# Nanobody design against a Thermogemmatispora primase/polymerase domain protein

The starting design was a nanobody modelled against a Thermogemmatispora protein containing a bifunctional DNA primase/polymerase N-terminal domain, with its CDR3 lying along a target strand. All structures and binding changes here were computed by a model that judged predicted interfaces, and none was measured.

Target sequence: MATYLERHVAIDRSRLLDYALSYARHGWRVVPLYERLPDGRCACERPSCSVPHPRVPTLACATTDEEEIRRWWRLAPRAGIGVVITGRDGSETLLPIPGTSGP

Starting design: QVQLVESGGGLVQAGGSLRLSCAASRYTSSIDAMAWFRRAPGKEREFVAAINWLDGETYYADSVKGRFTISRDHAKNTVSLQMNSLRPEDTAVYYCAIVKSISTGEAIVQFYYWGQGTRVTVSA

Computed backbone of the complex, before any changes:
């Protein structure tokens, strides 16, 4: 169970860009995620989508660059937020921020 | 075991064009995406372009948008990078990569399978 990323603080999904910028200012590389739509489907609209997944083809796109982050959330204001951690072996792990990808 | 073979690098004058190609062989798993990265002298490897394998969606680094075009031949497991309006700062070793994503429930882990690289030199 991921202790830090499962904080109990409620996410206000009207402020997703502000959260993403705050994470980036703390040095966390972020990516936008496909969110859950109100009807429960994934915003990617594929029929068999089960987890929040990235809107970018590779996690190497994860960034702290505020201009890019503003562009992402301008294009998809309801996108969830993921943080990317690079392992010693060069692999990258996407950790979705709980509550940012919808109910 | 997977093998990636890049080709198409070389020496070109500024303003010129090159087309890089990368073929994946011995890869028995599905491909999630293929990507191009580059490493300039004295710098860290940086992302250049990527393409989602099934639907063909593309993504580009800001420094190459409008000048570079990534494309794929799905049937041959081949990705290409058309590089136009080349500048001296595009000089680098260009690496092809297969991107494989694995879901672990609440997380996604990406692994990269790298090619050997092909050298691009852009002279002023």
């Amino acid at each position: 169970m991921a202790t830090y990323l499962e904080r109990h603080v409620a996410i206000d999904r009207s402020r997703l860009l502000d959260y993403a910028l705050s994470y980036a200012r703390h040095g966390w590389r972020v990516v936008p995620l496909y969110e859950r739509l109100p009807d429960g489907r994934c915003a990617c609209e594929r029929p068999s989508c089960s987890v929040p997944h990235p809107r970018v083809p590779t996690l190497a796109c994860a960034t702290t660059d505020e201009e890019e982050i503003r562009r992402w959330w301008r294009l998809a204001p309801r996108a969830g937020i993921g943080v990317v951690i690079t392992g010693r072996d060069g692999s990258e792990t996407l950790l979705p921020i709980p509550g940012t990808s919808g109910p | 075991q997977v093998q990636l073979v890049e080709s198409g690098g070389g020496l070109v004058q500024a303003g010129g064009s090159l087309r890089l190609s990368c073929a994946a062989s011995r890869y028995t798993s599905s491909i999630d995406a293929m990507a191009w990265f580059r490493r300039a002298p004295g710098k860290e490897r940086e992302f250049v372009a990527a393409i989602n394998w099934l639907d063909g969606e593309t993504y580009y680094a800001d420094s190459v948008k409008g000048r570079f075009t990534i494309s794929r031949d799905h049937a041959k497991n081949t990705v290409s990078l058309q590089m136009n309006s080349l500048r001296p700062e595009d000089t680098a070793v260009y690496y092809c990569a297969i991107v494989k994503s694995i879901s672990t429930g609440e997380a996604i882990v990406q692994f990269y399978y790298w090619g050997q690289g092909t050298r691009v030199t852009v002279s002023a």

Numbering is sequential along each chain, and residues are the binder's unless marked as the target's. CDR3 residues Ile108 to Tyr112 met the target's Ser91 to Leu94 strand, and Val99 rested on target Thr58. Ala50 and Tyr59 in CDR2 covered target Pro57, while framework Phe37 and Phe47 lay against target Thr58, Ala60 and Cys61.

1. Tyr59 to Trp and Glu106 to Met had a neutral predicted effect, so the starting design remained the current lead. Either ring at 59 lay against target Pro57, and position 106 in CDR3 only grazed target Leu94 and Pro96 before and after.

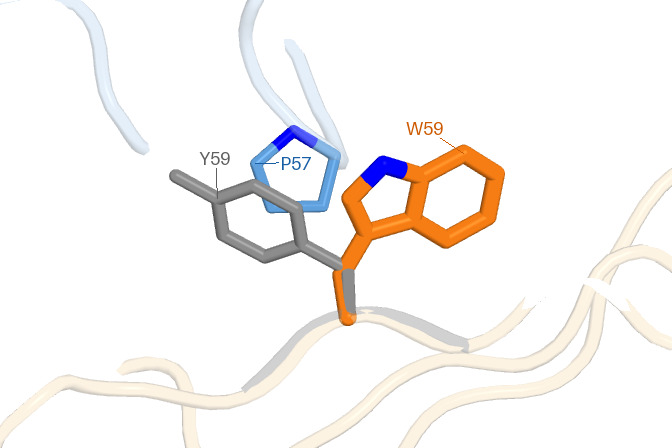
Tyr59 to Trp by target Pro57, with the old binder laid onto the new pose, the old side chain gray, the new orange and the target blue. Here and below, any dashes link polar atoms that lie close in one sampled model; the text goes by what most predictions agree on, which may be fewer bonds.

2. For Ile102 to Arg and Ile108 to Leu, the predicted effect was positive, and both swaps were kept. Position 102 in CDR3 made no lasting contact either way. Leu108 retained the packing and backbone hydrogen bond with target Leu94 and exchanged target His53 for Pro54 and Leu59. A better hydrophobic fit is plausible, though neither swap was tried alone.

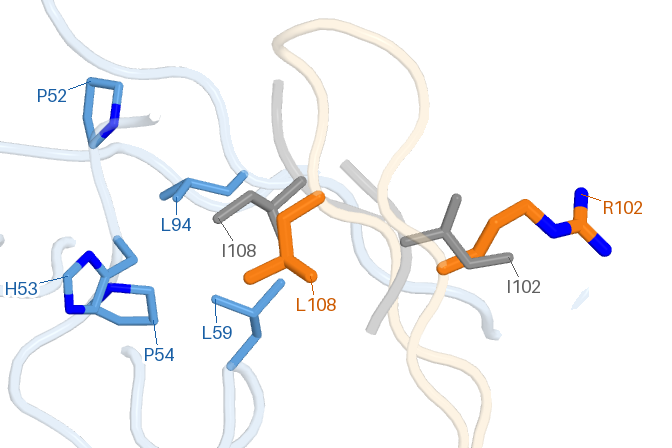
Ile108 to Leu and Ile102 to Arg, with target His53, Pro54, Leu59 and Leu94.

3. Tyr59 to Ala with Tyr112 to Phe had a large negative predicted effect and was dropped. The model could not place the variant reliably. Tyr59 had covered target Pro57, and Tyr112 had hydrogen-bonded to target Glu92 and the backbone of target Leu59 and Ala60. Alanine lacks the ring and phenylalanine the hydroxyl, so either loss could have mattered.

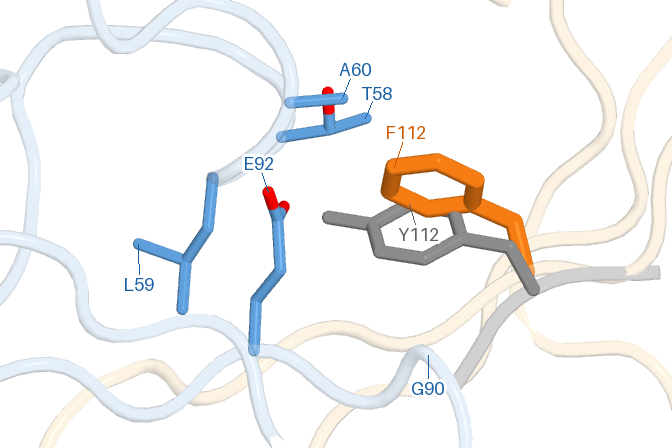
Tyr112 to Phe, laid onto the earlier pose, with target Leu59, Ala60 and Glu92.

4. Tyr59 to Lys, Leu108 to Ile, Val109 to Leu and Tyr112 to Asn were strongly negative in predicted effect. The old residues had touched target Pro57, Leu94, Thr93 and Glu92, respectively, but the new contacts were uncertain. Removing both tyrosine rings probably mattered more than the conservative swaps.

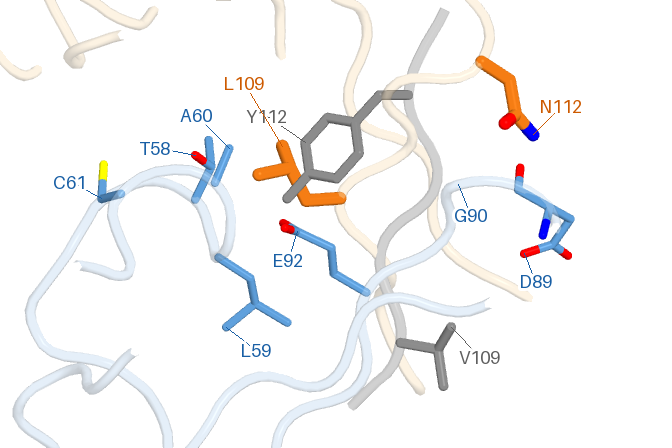
Tyr112 to Asn and Val109 to Leu, laid onto the earlier pose, with target Ala60 and Glu92.

5. With Gln110 to Leu and Tyr112 to Glu, the predicted effect was large and negative, and no dependable pose emerged. Gln110 had hydrogen-bonded to the backbone of target Leu59, which a leucine side chain cannot do. Glu112 may also have been repelled by target Glu92, the tyrosine's former partner.

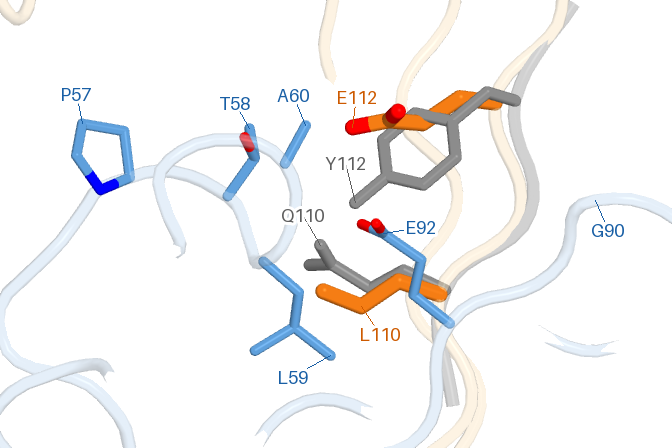
Tyr112 to Glu and Gln110 to Leu, laid onto the earlier pose, with target Leu59 and Glu92.

6. Gln110 to Trp and Tyr112 to Phe gave a strongly negative predicted effect, leaving the binder's placement uncertain. Aromatic bulk apparently could not replace the old side chains' hydrogen bonds to target Leu59, Ala60 and Glu92.

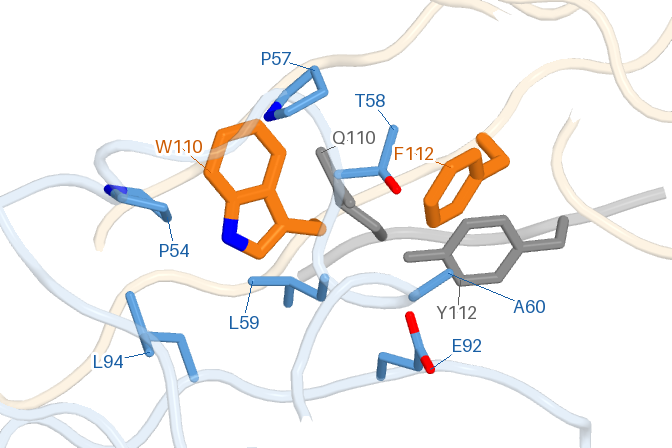
Gln110 to Trp and Tyr112 to Phe, with target Leu59, Ala60 and Glu92.

7. The predicted effect of Val99 to His plus Val109 to Phe was sharply negative. The valines had rested on target Thr58 and Thr93, respectively. Larger rings may have crowded those sites, but the variant's pose was too uncertain to tell.

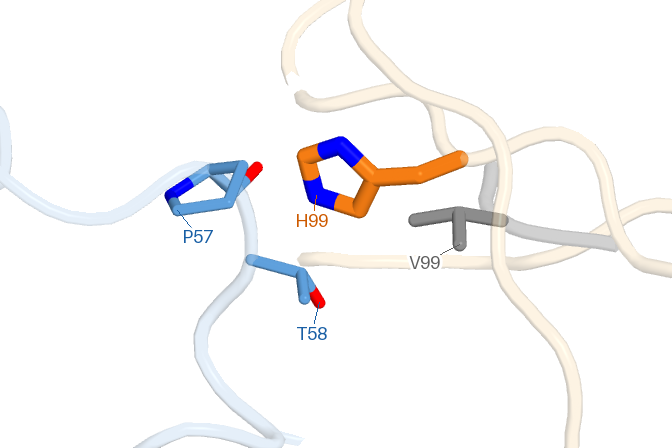
Val99 to His, with target Pro57 and Thr58.

8. Ser103 to Val, Glu106 to Asp, Ala107 to Val and Phe111 to His, all in CDR3, had a positive predicted effect and entered the current lead. Val103 reached target Val51, where serine had made no stable contact. Asp106 and Val107 only skimmed the target, and His111 lay on target Ser91 as phenylalanine had. Leu108 lost target Leu59. The new hydrophobic contact may have helped, but its contribution was not isolated.

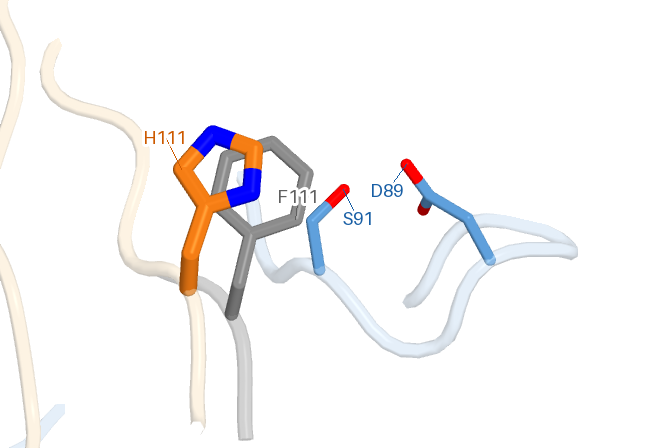
Phe111 to His, with target Asp89 and Ser91.

9. Tyr59 to Met and Tyr112 to Gln produced a large negative predicted effect, with no trustworthy pose. In the current lead, Tyr59 lay against target Val56, Pro57, Cys61 and Trp72 and hydrogen-bonded to target Glu68 and Trp72. Tyr112 bonded to target Thr58, Ala60 and Glu92. Flexible replacements probably could not match a rigid ring tipped with a hydroxyl.

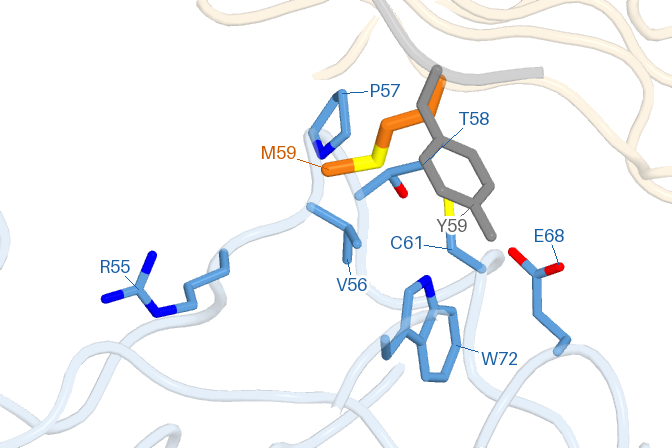
Tyr59 to Met, laid onto the earlier pose, with target Pro57, Glu68 and Trp72.

10. Leu108 to Phe left predicted binding about the same and was not adopted. The ring kept leucine's contacts with target His53, Pro54 and Leu94 and added target Leu59. The site seemed to accept a larger hydrophobic group without rewarding it.

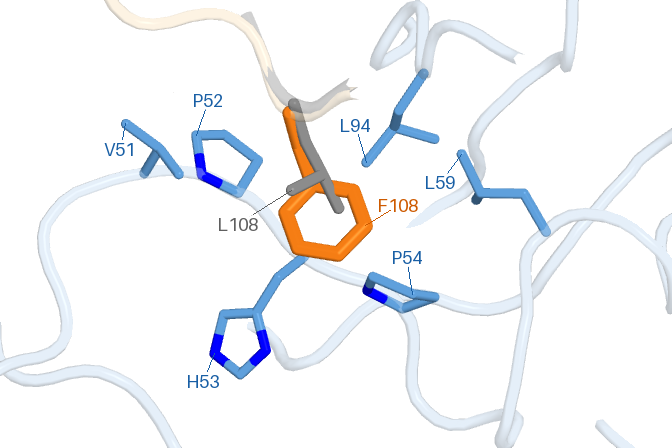
Leu108 to Phe, with target His53, Pro54, Leu59 and Leu94.

11. Asn52 to Gly, in CDR2, was positive in predicted effect and was carried forward. Both residues only brushed target Pro57, but Ala33 in CDR1 now settled against that proline, while Leu108 lost target Pro54. Removing the side chain may have let the neighboring surface sit closer.

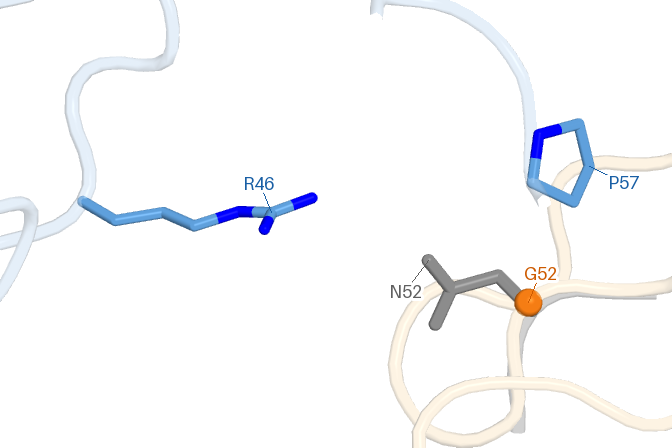
Asn52 to Gly, with target Arg46 and Pro57.

12. For Leu108 to Thr, the predicted effect was negative. Threonine kept the backbone bond and packing with target Leu94 but lost target His53. Val103 also left target Val51, although Val107 gained target Leu95. A shorter, more polar side chain probably covered this patch less well.

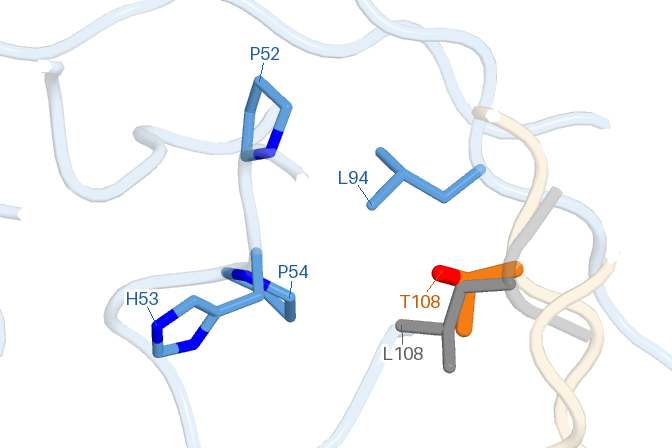
Leu108 to Thr, with target His53 and Leu94.

13. Ile51 to Gln and Leu108 to Gln had a negative predicted effect. Position 51 in CDR2 stayed marginal to target Pro57, while Gln108 traded target His53 for Pro54. Val103 lost target Val51, and Gln110 and Tyr112 lost their hydrogen bonds to target Thr58, though Gln110 now leaned on it. Either polar swap could have unsettled the interface.

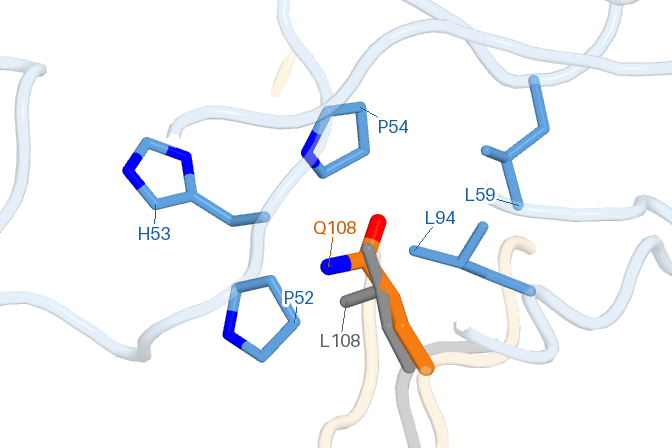
Leu108 to Gln, with target His53, Pro54 and Leu94.

14. Together, Asp55 to Pro, Val99 to Ile, Gln110 to Ser and His111 to Tyr had a strongly negative predicted effect. Pro55 gave up a CDR2 salt bridge to target Arg46, which Glu57 took over, and Ile99 hardly reached target Thr58. Ser110 kept its backbone bond to target Glu92 but lost the bonds to target Thr58 and Leu59, probably being too short. Tyr111 stayed on target Ser91, while Leu108 lost target His53.

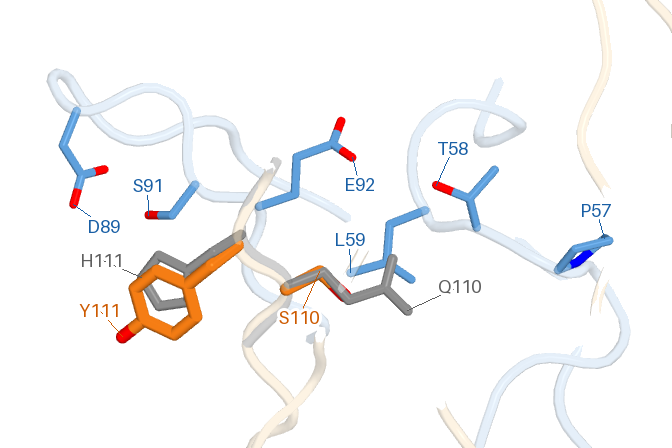
Gln110 to Ser and His111 to Tyr, with target Thr58, Leu59, Ser91 and Glu92.

15. Gly52 to Ser, Leu108 to Ile, Val109 to Ile and His111 to Phe came out negative in predicted effect. All kept their target partners, Ile108 added target Val51, and Gln110 gained packing on target Thr58. The contacts did not explain the decline.

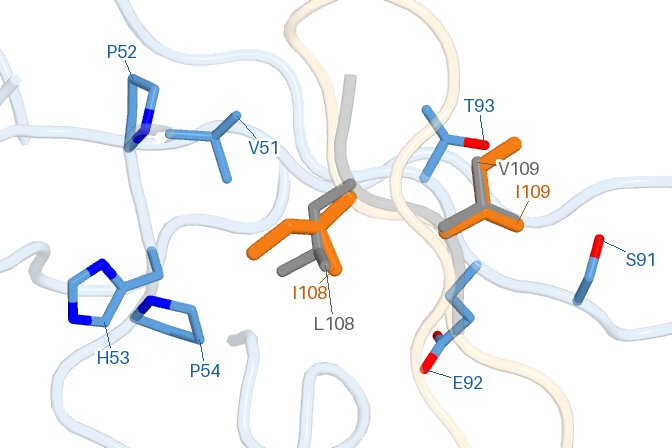
Leu108 to Ile and Val109 to Ile, with target Val51, His53 and Thr93.

16. With Ser29 to Phe, Asp32 to Glu, Thr58 to Pro and Asp106 to Gly, spread across the CDRs, the predicted effect was positive, and this became the current lead. Position 29 still had no lasting contact, and Glu32 newly grazed target Pro57. Positions 58 and 106 stayed at the fringes of target Pro57 and Val51, respectively. The contacts offered no clear reason, though proline and glycine may have altered backbone shape.

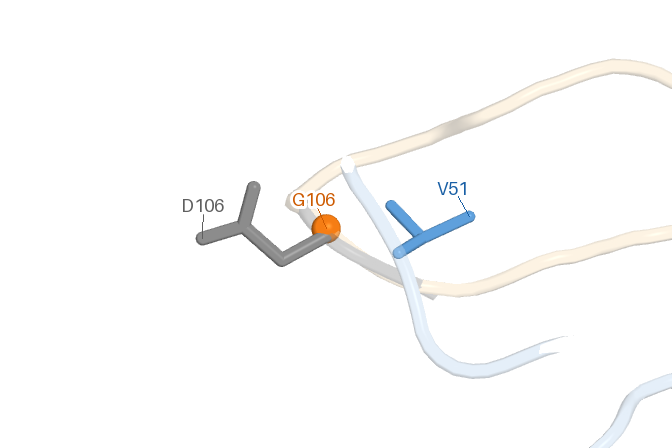
Asp106 to Gly, with target Val51.

17. Glu32 to His, Ile51 to Val, Val103 to Ile and Leu108 to His gave a negative predicted effect. His32 gained a hydrogen bond to the backbone of target Pro57, and contacts at 51 and 103 were unchanged. His108 kept the backbone bond to target Leu94 but shifted its packing from there to target Val51 and His53. Greater polarity at 108 is one possible cause.

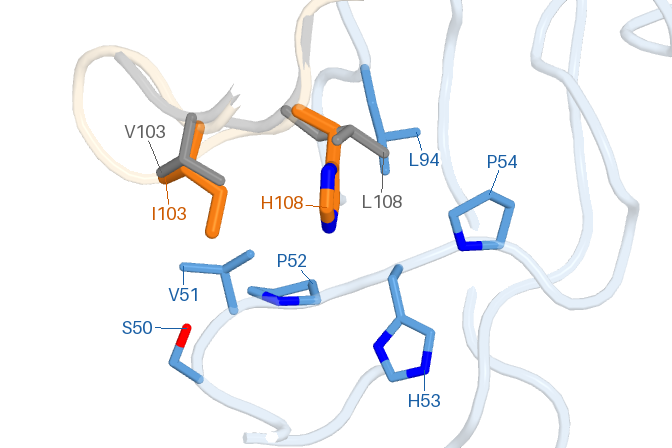
Leu108 to His and Val103 to Ile, with target Val51, His53 and Leu94.

18. Val99 to Asn alone had a large negative predicted effect. Valine had sat against target Thr58, whereas asparagine merely brushed target Pro57. This suggests that the site needed a compact nonpolar group.

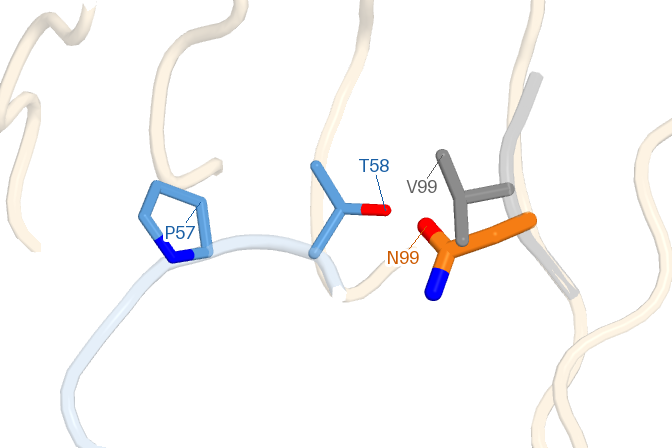
Val99 to Asn, with target Pro57 and Thr58.

The best design came from trial 16 and also carried the swaps of trials 2, 8 and 11. Its predicted binding was far better than the start's, and its interface was modelled with confidence.

Final design: QVQLVESGGGLVQAGGSLRLSCAASRYTFSIEAMAWFRRAPGKEREFVAAIGWLDGEPYYADSVKGRFTISRDHAKNTVSLQMNSLRPEDTAVYYCAIVKSRVTGGVLVQHYYWGQGTRVTVSA

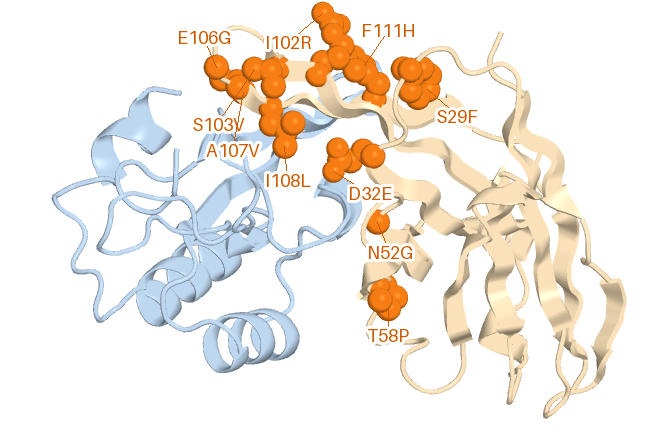
The final complex, with the target pale blue, the binder pale orange and side chains that differ from the start as orange spheres.

The predictions favored a CDR3 whose backbone paired with target Glu92 and Leu94, with Gln110 and Tyr112 hydrogen-bonding to the target's Thr58 to Ala60 stretch. They also favored compact, nonpolar Val99 on target Thr58 and a sizeable hydrophobic residue, Leu or Phe, at 108. Around target Pro57, the preferred arrangement had Tyr59 supplying a ring and glycine at 52 apparently leaving room. Val103 on target Val51 belonged to a favorable combination.

The predictions argued against polar residues at 99 or 108 and against replacing Tyr59, Gln110 or Tyr112, although Trp was tolerated at 59. Those last three positions were only changed alongside others, so their individual importance remains an inference.